# Antibody Fv design against a Paenibacillus GyrI-like protein

The target, a GyrI-like small molecule binding domain-containing protein from Paenibacillus: MLVQDHRKLLRQYYEMKSDSIEVLEIPALQFITMEGKSGLNWMGLPEEDGWPIPKIVNQLKRMTKENLGYPFRLMPPEYIWHEKLDERQWSFTRVMQIPEIVTFDMYEQARAYVCKKYKNIQAVPETKLVQMEQGICVQKLHHGYHKDSYKTFDEIKEYVHNNGFKIRGDRREILVNWCSPNPDRWTTIVRVPIERE

The starting Fv: VH: EVQLLQSGAELVRPGALVKLSCKASGFTLSDYLIHWVKQRPEQGLEWFGWIFPKRGLTIYDPKFQGKASITADTSSNTAYLQLSSLTSEDTAVYYCAGQHLDTRGMEYWGQGTSVTVSS VL: DVLMTQTPLSLPVSLGDQASISCRSSQSLVSSNGNNNLEWYLQKPGQSPKLLIYKTSNRFSGVPDRFSGSGSGTDFTLKISRVEAEDLGVYYCFQIANGSLTFGGGTKLEIK

In silico complex, binder last:
Amino acid sequence: MLVQDHRKLLRQYYEMKSDSIEVLEIPALQFITMEGKSGLNWMGLPEEDGWPIPKIVNQLKRMTKENLGYPFRLMPPEYIWHEKLDERQWSFTRVMQIPEIVTFDMYEQARAYVCKKYKNIQAVPETKLVQMEQGICVQKLHHGYHKDSYKTFDEIKEYVHNNGFKIRGDRREILVNWCSPNPDRWTTIVRVPIERE
Amino acid sequence: EVQLLQSGAELVRPGALVKLSCKASGFTLSDYLIHWVKQRPEQGLEWFGWIFPKRGLTIYDPKFQGKASITADTSSNTAYLQLSSLTSEDTAVYYCAGQHLDTRGMEYWGQGTSVTVSS
Amino acid sequence: DVLMTQTPLSLPVSLGDQASISCRSSQSLVSSNGNNNLEWYLQKPGQSPKLLIYKTSNRFSGVPDRFSGSGSGTDFTLKISRVEAEDLGVYYCFQIANGSLTFGGGTKLEIK
């Protein structure tokens, strides 16, 4: 069976062809999430927590291949930024999109497997399986270091103000390309839910 | 009552195209895998694909890629099988079967649709 | 590709006899959690197939306890402890492994 690439199946939500600001409507999708609170590393990303979500998704990938004949690729990591708690700490939600064929029972089995296999990761029990509707959003592609993404967010805020919208929720950042050895090649979708004023 | 009701028999010529339907009642199609199974006259069962209607996700046996197109319409609670470029090898009964993602088996079966390809 | 081979092709029996049907796969069917994703189906004359057994040994709802499934890896067996007239038809194994989904060739259970 061919590997199912949800970046391509959900291309309209996970790829941007240009750096221009886009407005789009995003339907309910399924995610594994985990709330977090930490300082930021030198890249402007949360400090490492043992990466429980990717481990759970890798086990789900194995299960859907073996039980349904459905091999799929991991989606990019996402962050929903809530608030700066003090000079050093942020609250956020780590998010990863998963196929809707993943049931709650599959998720629970995968989480239990990861808990047993990786006893040193305290955060695994804190993950959740959720359906999340983003609704009408505005987004822009950010290039380079993630710590500079606030500049892209500022451009989004100006656009929202100038076009008769208001921000409806916390900004989301999707790390589309963050593994390149050249940081100038890194790309992040900065996305904000909006509504009409 | 839970059932899968398939469309009626088809008599078609070689090279034609046919679209078969499989309508679910008593359950919501979008919560199931809908499998398609071929059975040639006096022969065994041959699985060739499924669809998860909620997102239109499909998997095909490689032998049927290009021959079969599986689709679904969740608003009408119906799955479809389209067969193209028909030959005598496509003469068969075609079954749809429903599997809830958590049950691991094809628990509901349609009555089958006979397709006869004759010149 | 996973090849499924069933034996025998035809199994004549008398009512009340025990019947044993074999299914062999060309590759191991063991999943990462230790389960074997093998199913058994019965197709009675003129009818659609019906699920009997899933995950090698679990009877589907409403299936009589005279049906039992066993095996692991590449070799699987369906047993009928006391054949009744309603058990006659063609039995198929079905596998899901390594992203492959395949029926066996079938075993016809018939009266001598």

The site comprised the target's N-terminal residues, a helix end and loop spanning K65 to P71, and a loop around E100 to T103. Structures and binding effects were all computed, and none was measured.

Binder residues are marked HC (heavy chain) or LC (light chain), numbered sequentially along each chain. Unmarked residues belong to the target. The parent in each round was the best design so far.

## Round 1: HC L33P and HC L101M

HC L33, in CDR-H1, grazed L68, while HC L101, in CDR-H3, packed against I101 and T103. With both substitutions installed, the binder was predicted to be far inferior. No reliable pose emerged. Proline may have distorted CDR-H1, but neither change was tested alone.

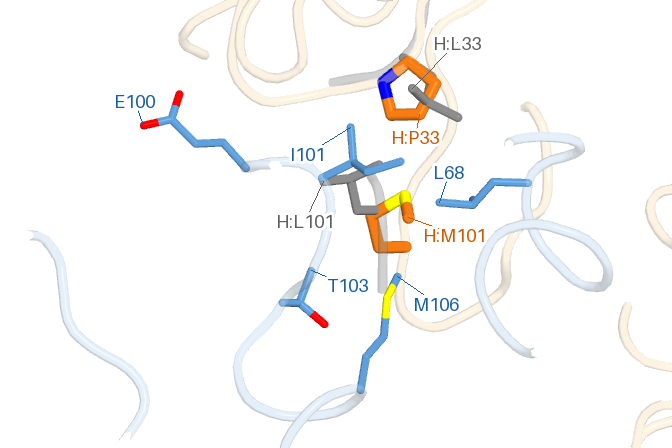
HC L33P and HC L101M overlaid on the parent's pose near L68, I101 and T103, with old side chains gray, new ones orange and target residues blue. Only one of the repeated predictions is pictured each time, with dashes for its possible hydrogen bonds; the text goes by what most predictions agree on, which may be fewer bonds.

## Round 2: HC I59L

HC I59, in CDR-H2, lay against M1, Q4 and Y70. The variant was expected to bind less avidly than the parent. Leucine contacted G69 instead, and HC W50 lost its packing on L68. Isoleucine's branch near the backbone probably suited this surface better.

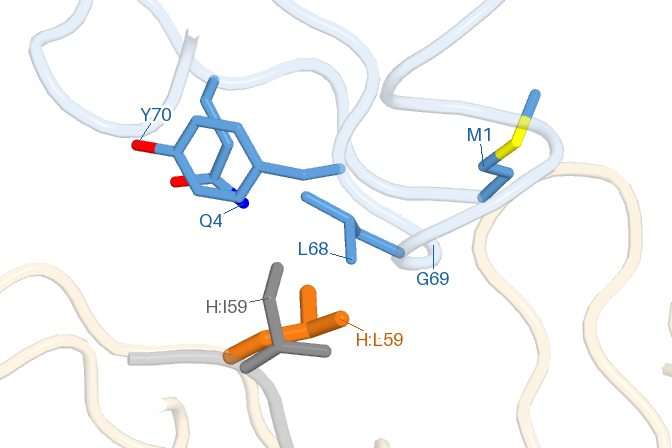
HC I59L beside M1, Q4, G69 and Y70.

## Round 3: LC G99L

LC G99, in CDR-L3, brushed M1, K65 and G69. Predicted binding, given leucine here, dropped sharply. The new side chain did pack against M1 and P71, so the cost may have come from crowding or from losing a backbone shape that glycine permits.

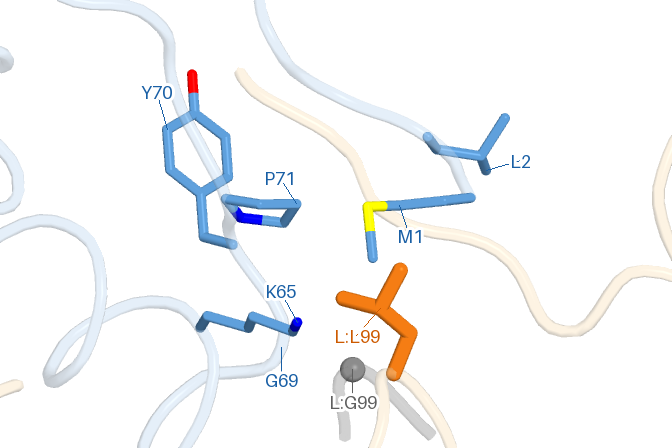
LC G99L among M1, K65, G69 and P71.

## Round 4: HC K54G and LC G99F

HC K54, in CDR-H2, lightly touched E100 and Q131, and LC G99 skimmed M1, K65 and G69. The pair made for a weaker predicted binder. HC G54 held no lasting contact, while LC F99 met M1 and P71. CDR-H2 and its adjoining strand gained backbone hydrogen bonds to L2 and Q4 but lost packing on H6 and L68. Either substitution could have been responsible.

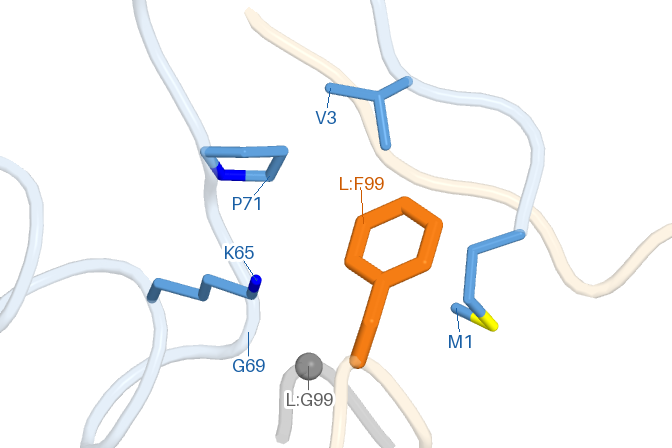
LC G99F near M1, K65 and P71.

## Round 5: HC R55W

HC R55, in CDR-H2, packed on E100 and formed a salt bridge with it. The tryptophan variant was predicted to bind less tightly than the parent. Its ring lay against L29 and E100, and LC S32 gained a hydrogen bond to Q59. These apparently could not replace the charge pairing.

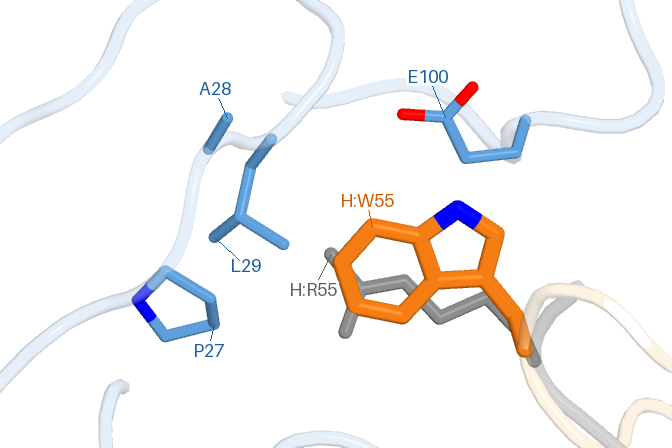
HC R55W beside L29 and E100.

## Round 6: LC G99Y and LC L101V

Both CDR-L3 residues made only glancing contacts, LC G99 with M1, K65 and G69, and LC L101 with M1, L68 and G69. Modelled binding fell. Tyrosine packed on M1, K65 and P71, while valine had no stable contact. Bulk in place of the glycine was again a suspect, though not isolated here.

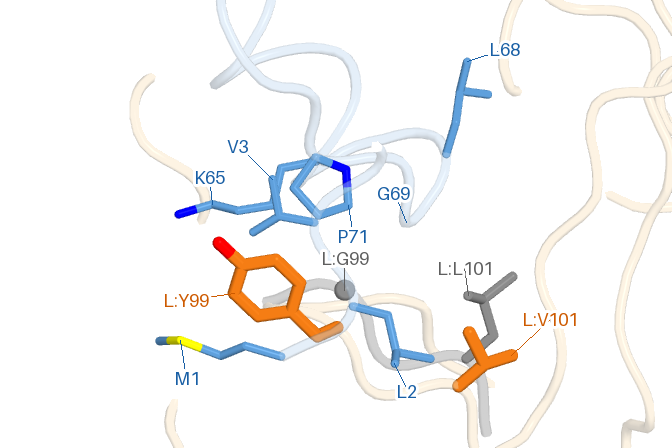
LC G99Y and LC L101V near M1, K65, L68 and P71.

## Round 7: LC S31I

LC S31, in CDR-L1, rested against E66. With isoleucine installed, the binder was predicted to be superior. The contact partner remained E66, so the contacts alone did not explain the gain; a larger nonpolar side chain may have covered the glutamate's aliphatic stem better. This design became the parent.

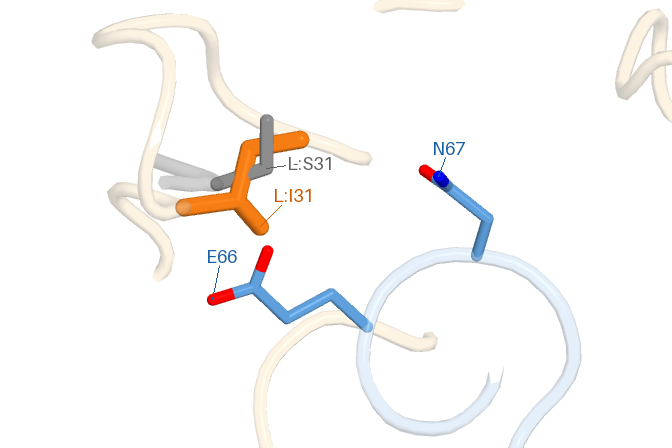
LC S31I beside E66 and N67.

## Round 8: HC D102W and LC G99L

HC D102, in CDR-H3, hydrogen-bonded to T103 but sat near the like-charged D105. In this parent, LC G99 formed a backbone hydrogen bond with M1. The variant was expected to bind far less avidly. It had no dependable pose to interpret, although LC G99L had already been costly alone.

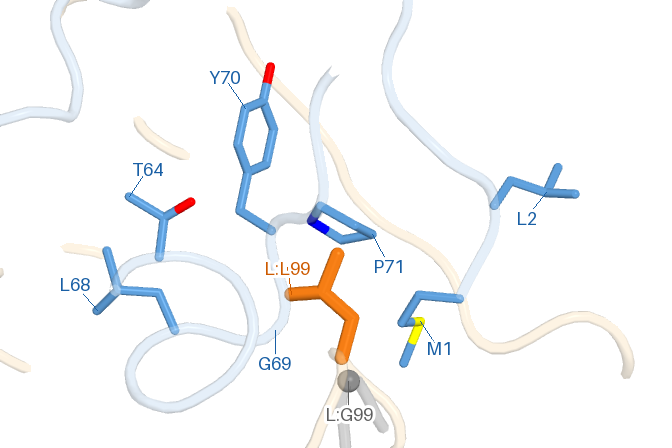
LC G99L overlaid on the parent's pose near M1, G69 and P71.

## Round 9: HC D102W

Here only the aspartate bonded to T103, close to D105, was replaced. Predicted binding dropped, though less than in round 8, implicating LC G99L in that larger loss. Tryptophan found no steady partner, while CDR-H2 gained contacts with V3 and L9. Removing the possible repulsion apparently did not pay for a bulky ring that neither packed nor kept the hydrogen bond.

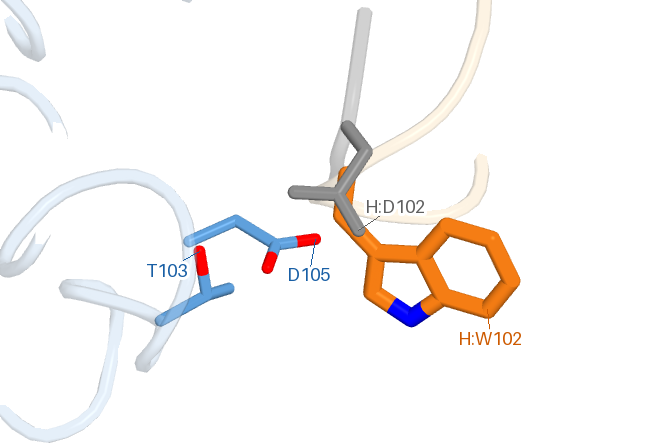
HC D102W near T103 and D105.

## Round 10: HC I59L and LC G99A

HC I59 packed against M1, Q4 and Y70, and LC G99 bonded to the M1 backbone. With both replaced, the binder was predicted to be much poorer. HC L59 again met G69, LC A99 only grazed it, and framework residue HC W47 lost M1. The hold on the N-terminus seemed to have loosened, but alanine's share was unclear because HC I59L was unfavorable alone.

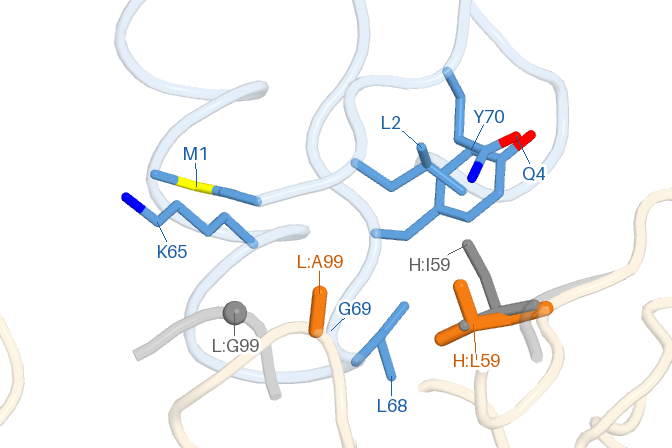
HC I59L and LC G99A around M1, Q4, G69 and Y70.

## Round 11: HC L101V

HC L101 lay against I101 and T103. The valine variant was expected to bind about as well as the parent. It kept T103 and gave up I101, suggesting that the latter contact contributed little from this position. The parent was retained.

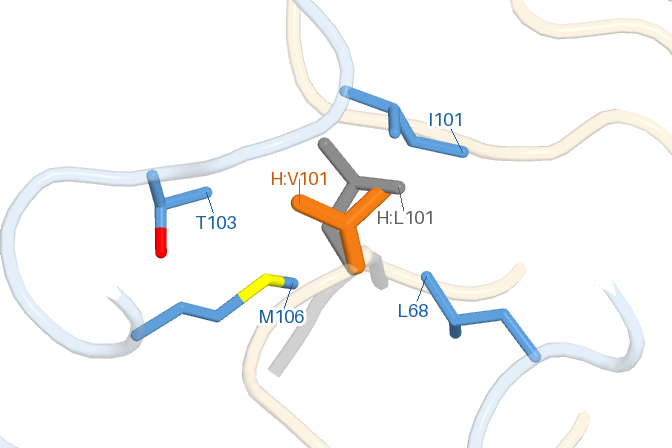
HC L101V beside I101 and T103.

## Round 12: HC L57E and HC Q99R

HC L57, in CDR-H2, packed on H6 and Y70, while HC Q99, in CDR-H3, brushed N67 and L68. Computed binding rose with the pair. HC E57 spanned D5, H6, L9, Y70 and I101, whereas HC R99 only grazed L68. HC K54 gained a salt bridge to E100, HC T58 bonded to the Q4 backbone, and HC I59 shifted from Q4 to V3. HC D102 lost both its bond to T103 and its proximity to D105.

The glutamate's broader reach was a plausible cause, but neither substitution was isolated. Both were carried into the new parent.

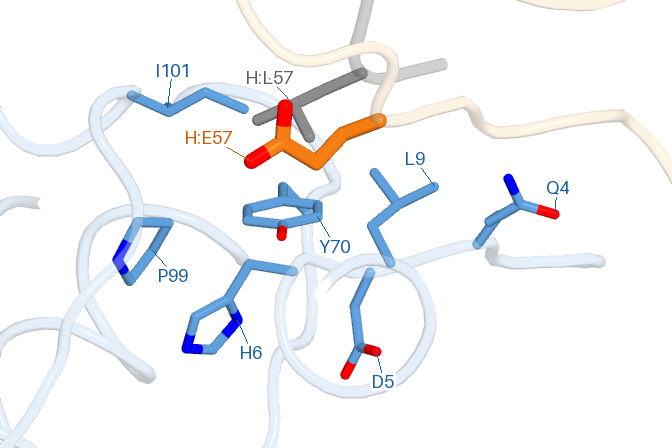
HC L57E among D5, H6, L9, Y70 and I101.

## Round 13: HC D31N and LC G99L

HC D31, in CDR-H1, had no persistent target contact, and LC G99 now skimmed M1 and K65. With these substitutions, the binder was predicted to be inferior. HC N31 also stayed clear, while LC L99 packed on M1, K65, G69 and P71. Hydrogen bonds to Y70 and T103 appeared elsewhere, but HC R55 lost its E100 salt bridge and its bond to the A28 backbone. Given round 3, leucine was the likelier cause.

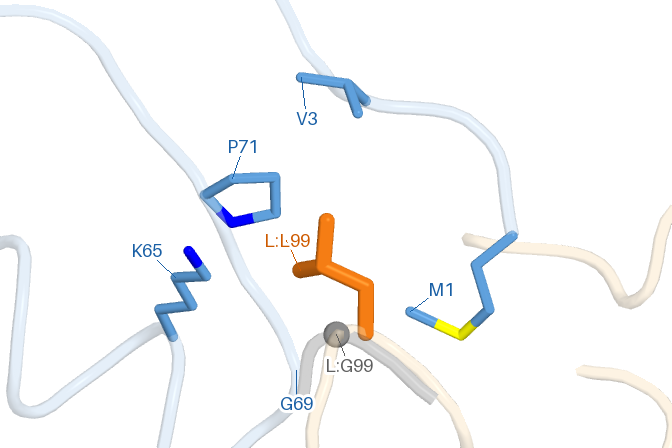
LC G99L among M1, K65, G69 and P71.

## Round 14: HC I59Y and LC G99E

HC I59 rested on M1, V3 and Y70, and LC G99 lightly touched M1 and K65. The variant was expected to bind far more weakly than the parent. No convincing pose was found. Enlarging both residues beside M1 may have overcrowded that region.

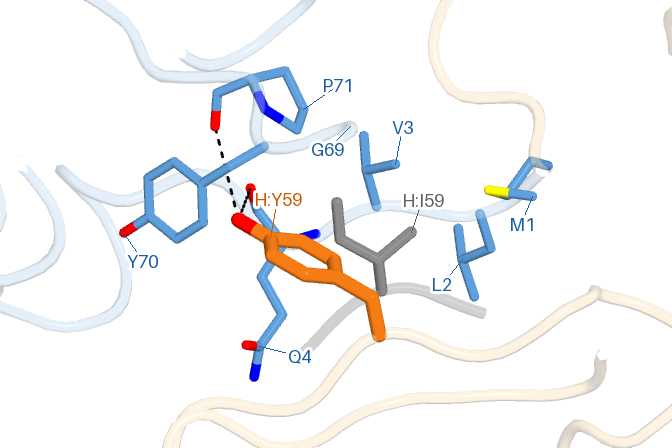
HC I59Y near M1, V3 and Y70.

## Round 15: LC I96L

LC I96, in CDR-L3, packed against N67 and L68. Predicted binding, given leucine, dropped steeply. The side chain kept N67 but lost L68. HC E57 gained a hydrogen bond to Y70 while leaving D5 and H6, and HC R55 lost its bond to A28. Moving the branch point probably disturbed the fit well beyond this residue.

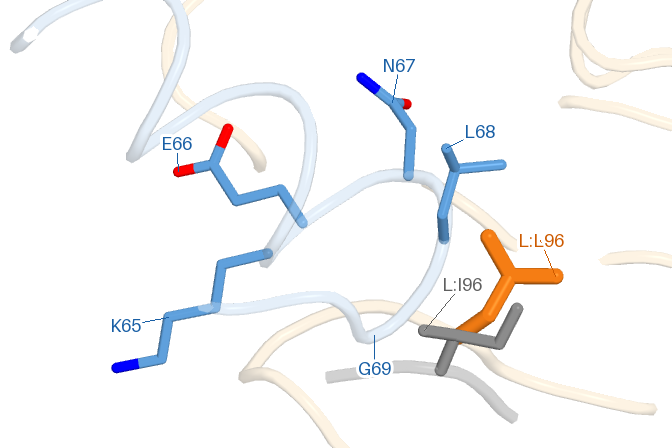
LC I96L beside N67 and L68.

## What the target wants from a binder

The best design came from round 12 and carried LC S31I, HC L57E and HC Q99R. It had a confidently modelled interface and was predicted to bind better than the starting Fv.

Its sequence: VH: EVQLLQSGAELVRPGALVKLSCKASGFTLSDYLIHWVKQRPEQGLEWFGWIFPKRGETIYDPKFQGKASITADTSSNTAYLQLSSLTSEDTAVYYCAGRHLDTRGMEYWGQGTSVTVSS VL: DVLMTQTPLSLPVSLGDQASISCRSSQSLVISNGNNNLEWYLQKPGQSPKLLIYKTSNRFSGVPDRFSGSGSGTDFTLKISRVEAEDLGVYYCFQIANGSLTFGGGTKLEIK

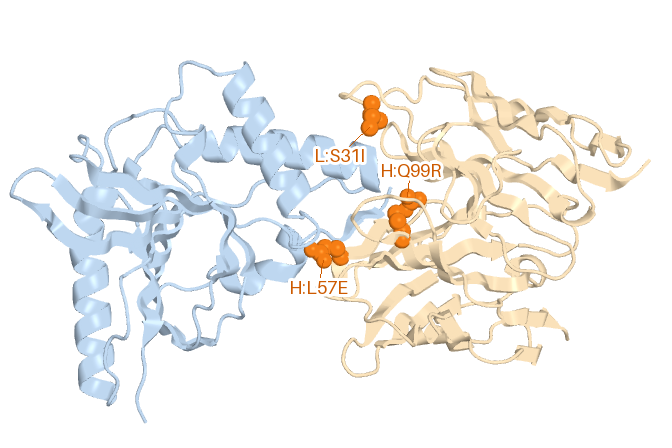
The final complex, with the target pale blue, the binder pale orange and the substituted side chains as orange spheres.

The predictions favored isoleucine at HC 59, against M1, V3 and Y70, and at LC 96, against N67 and L68; even leucine was a poor substitute. They also favored arginine at HC 55 facing E100, and isoleucine over serine at LC 31 against E66. Glutamate at HC 57 and arginine at HC 99 were supported only as a pair. HC 101 accepted leucine or valine.

The modelled interface also rested on residues that were never varied. HC W50 bonded to the L68 backbone and packed on Y70 and I101, while HC F52 covered E100 and I101. HC T58 and HC Y60 paired with the N-terminal strand, and LC S32 and LC N37 supplied hydrogen bonds around E66 and N67.

The predictions argued against tryptophan at HC 55 or HC 102, and most consistently against replacing LC G99. Every variant lacking that glycine fared worse, even when it added packing, although only leucine was tested alone.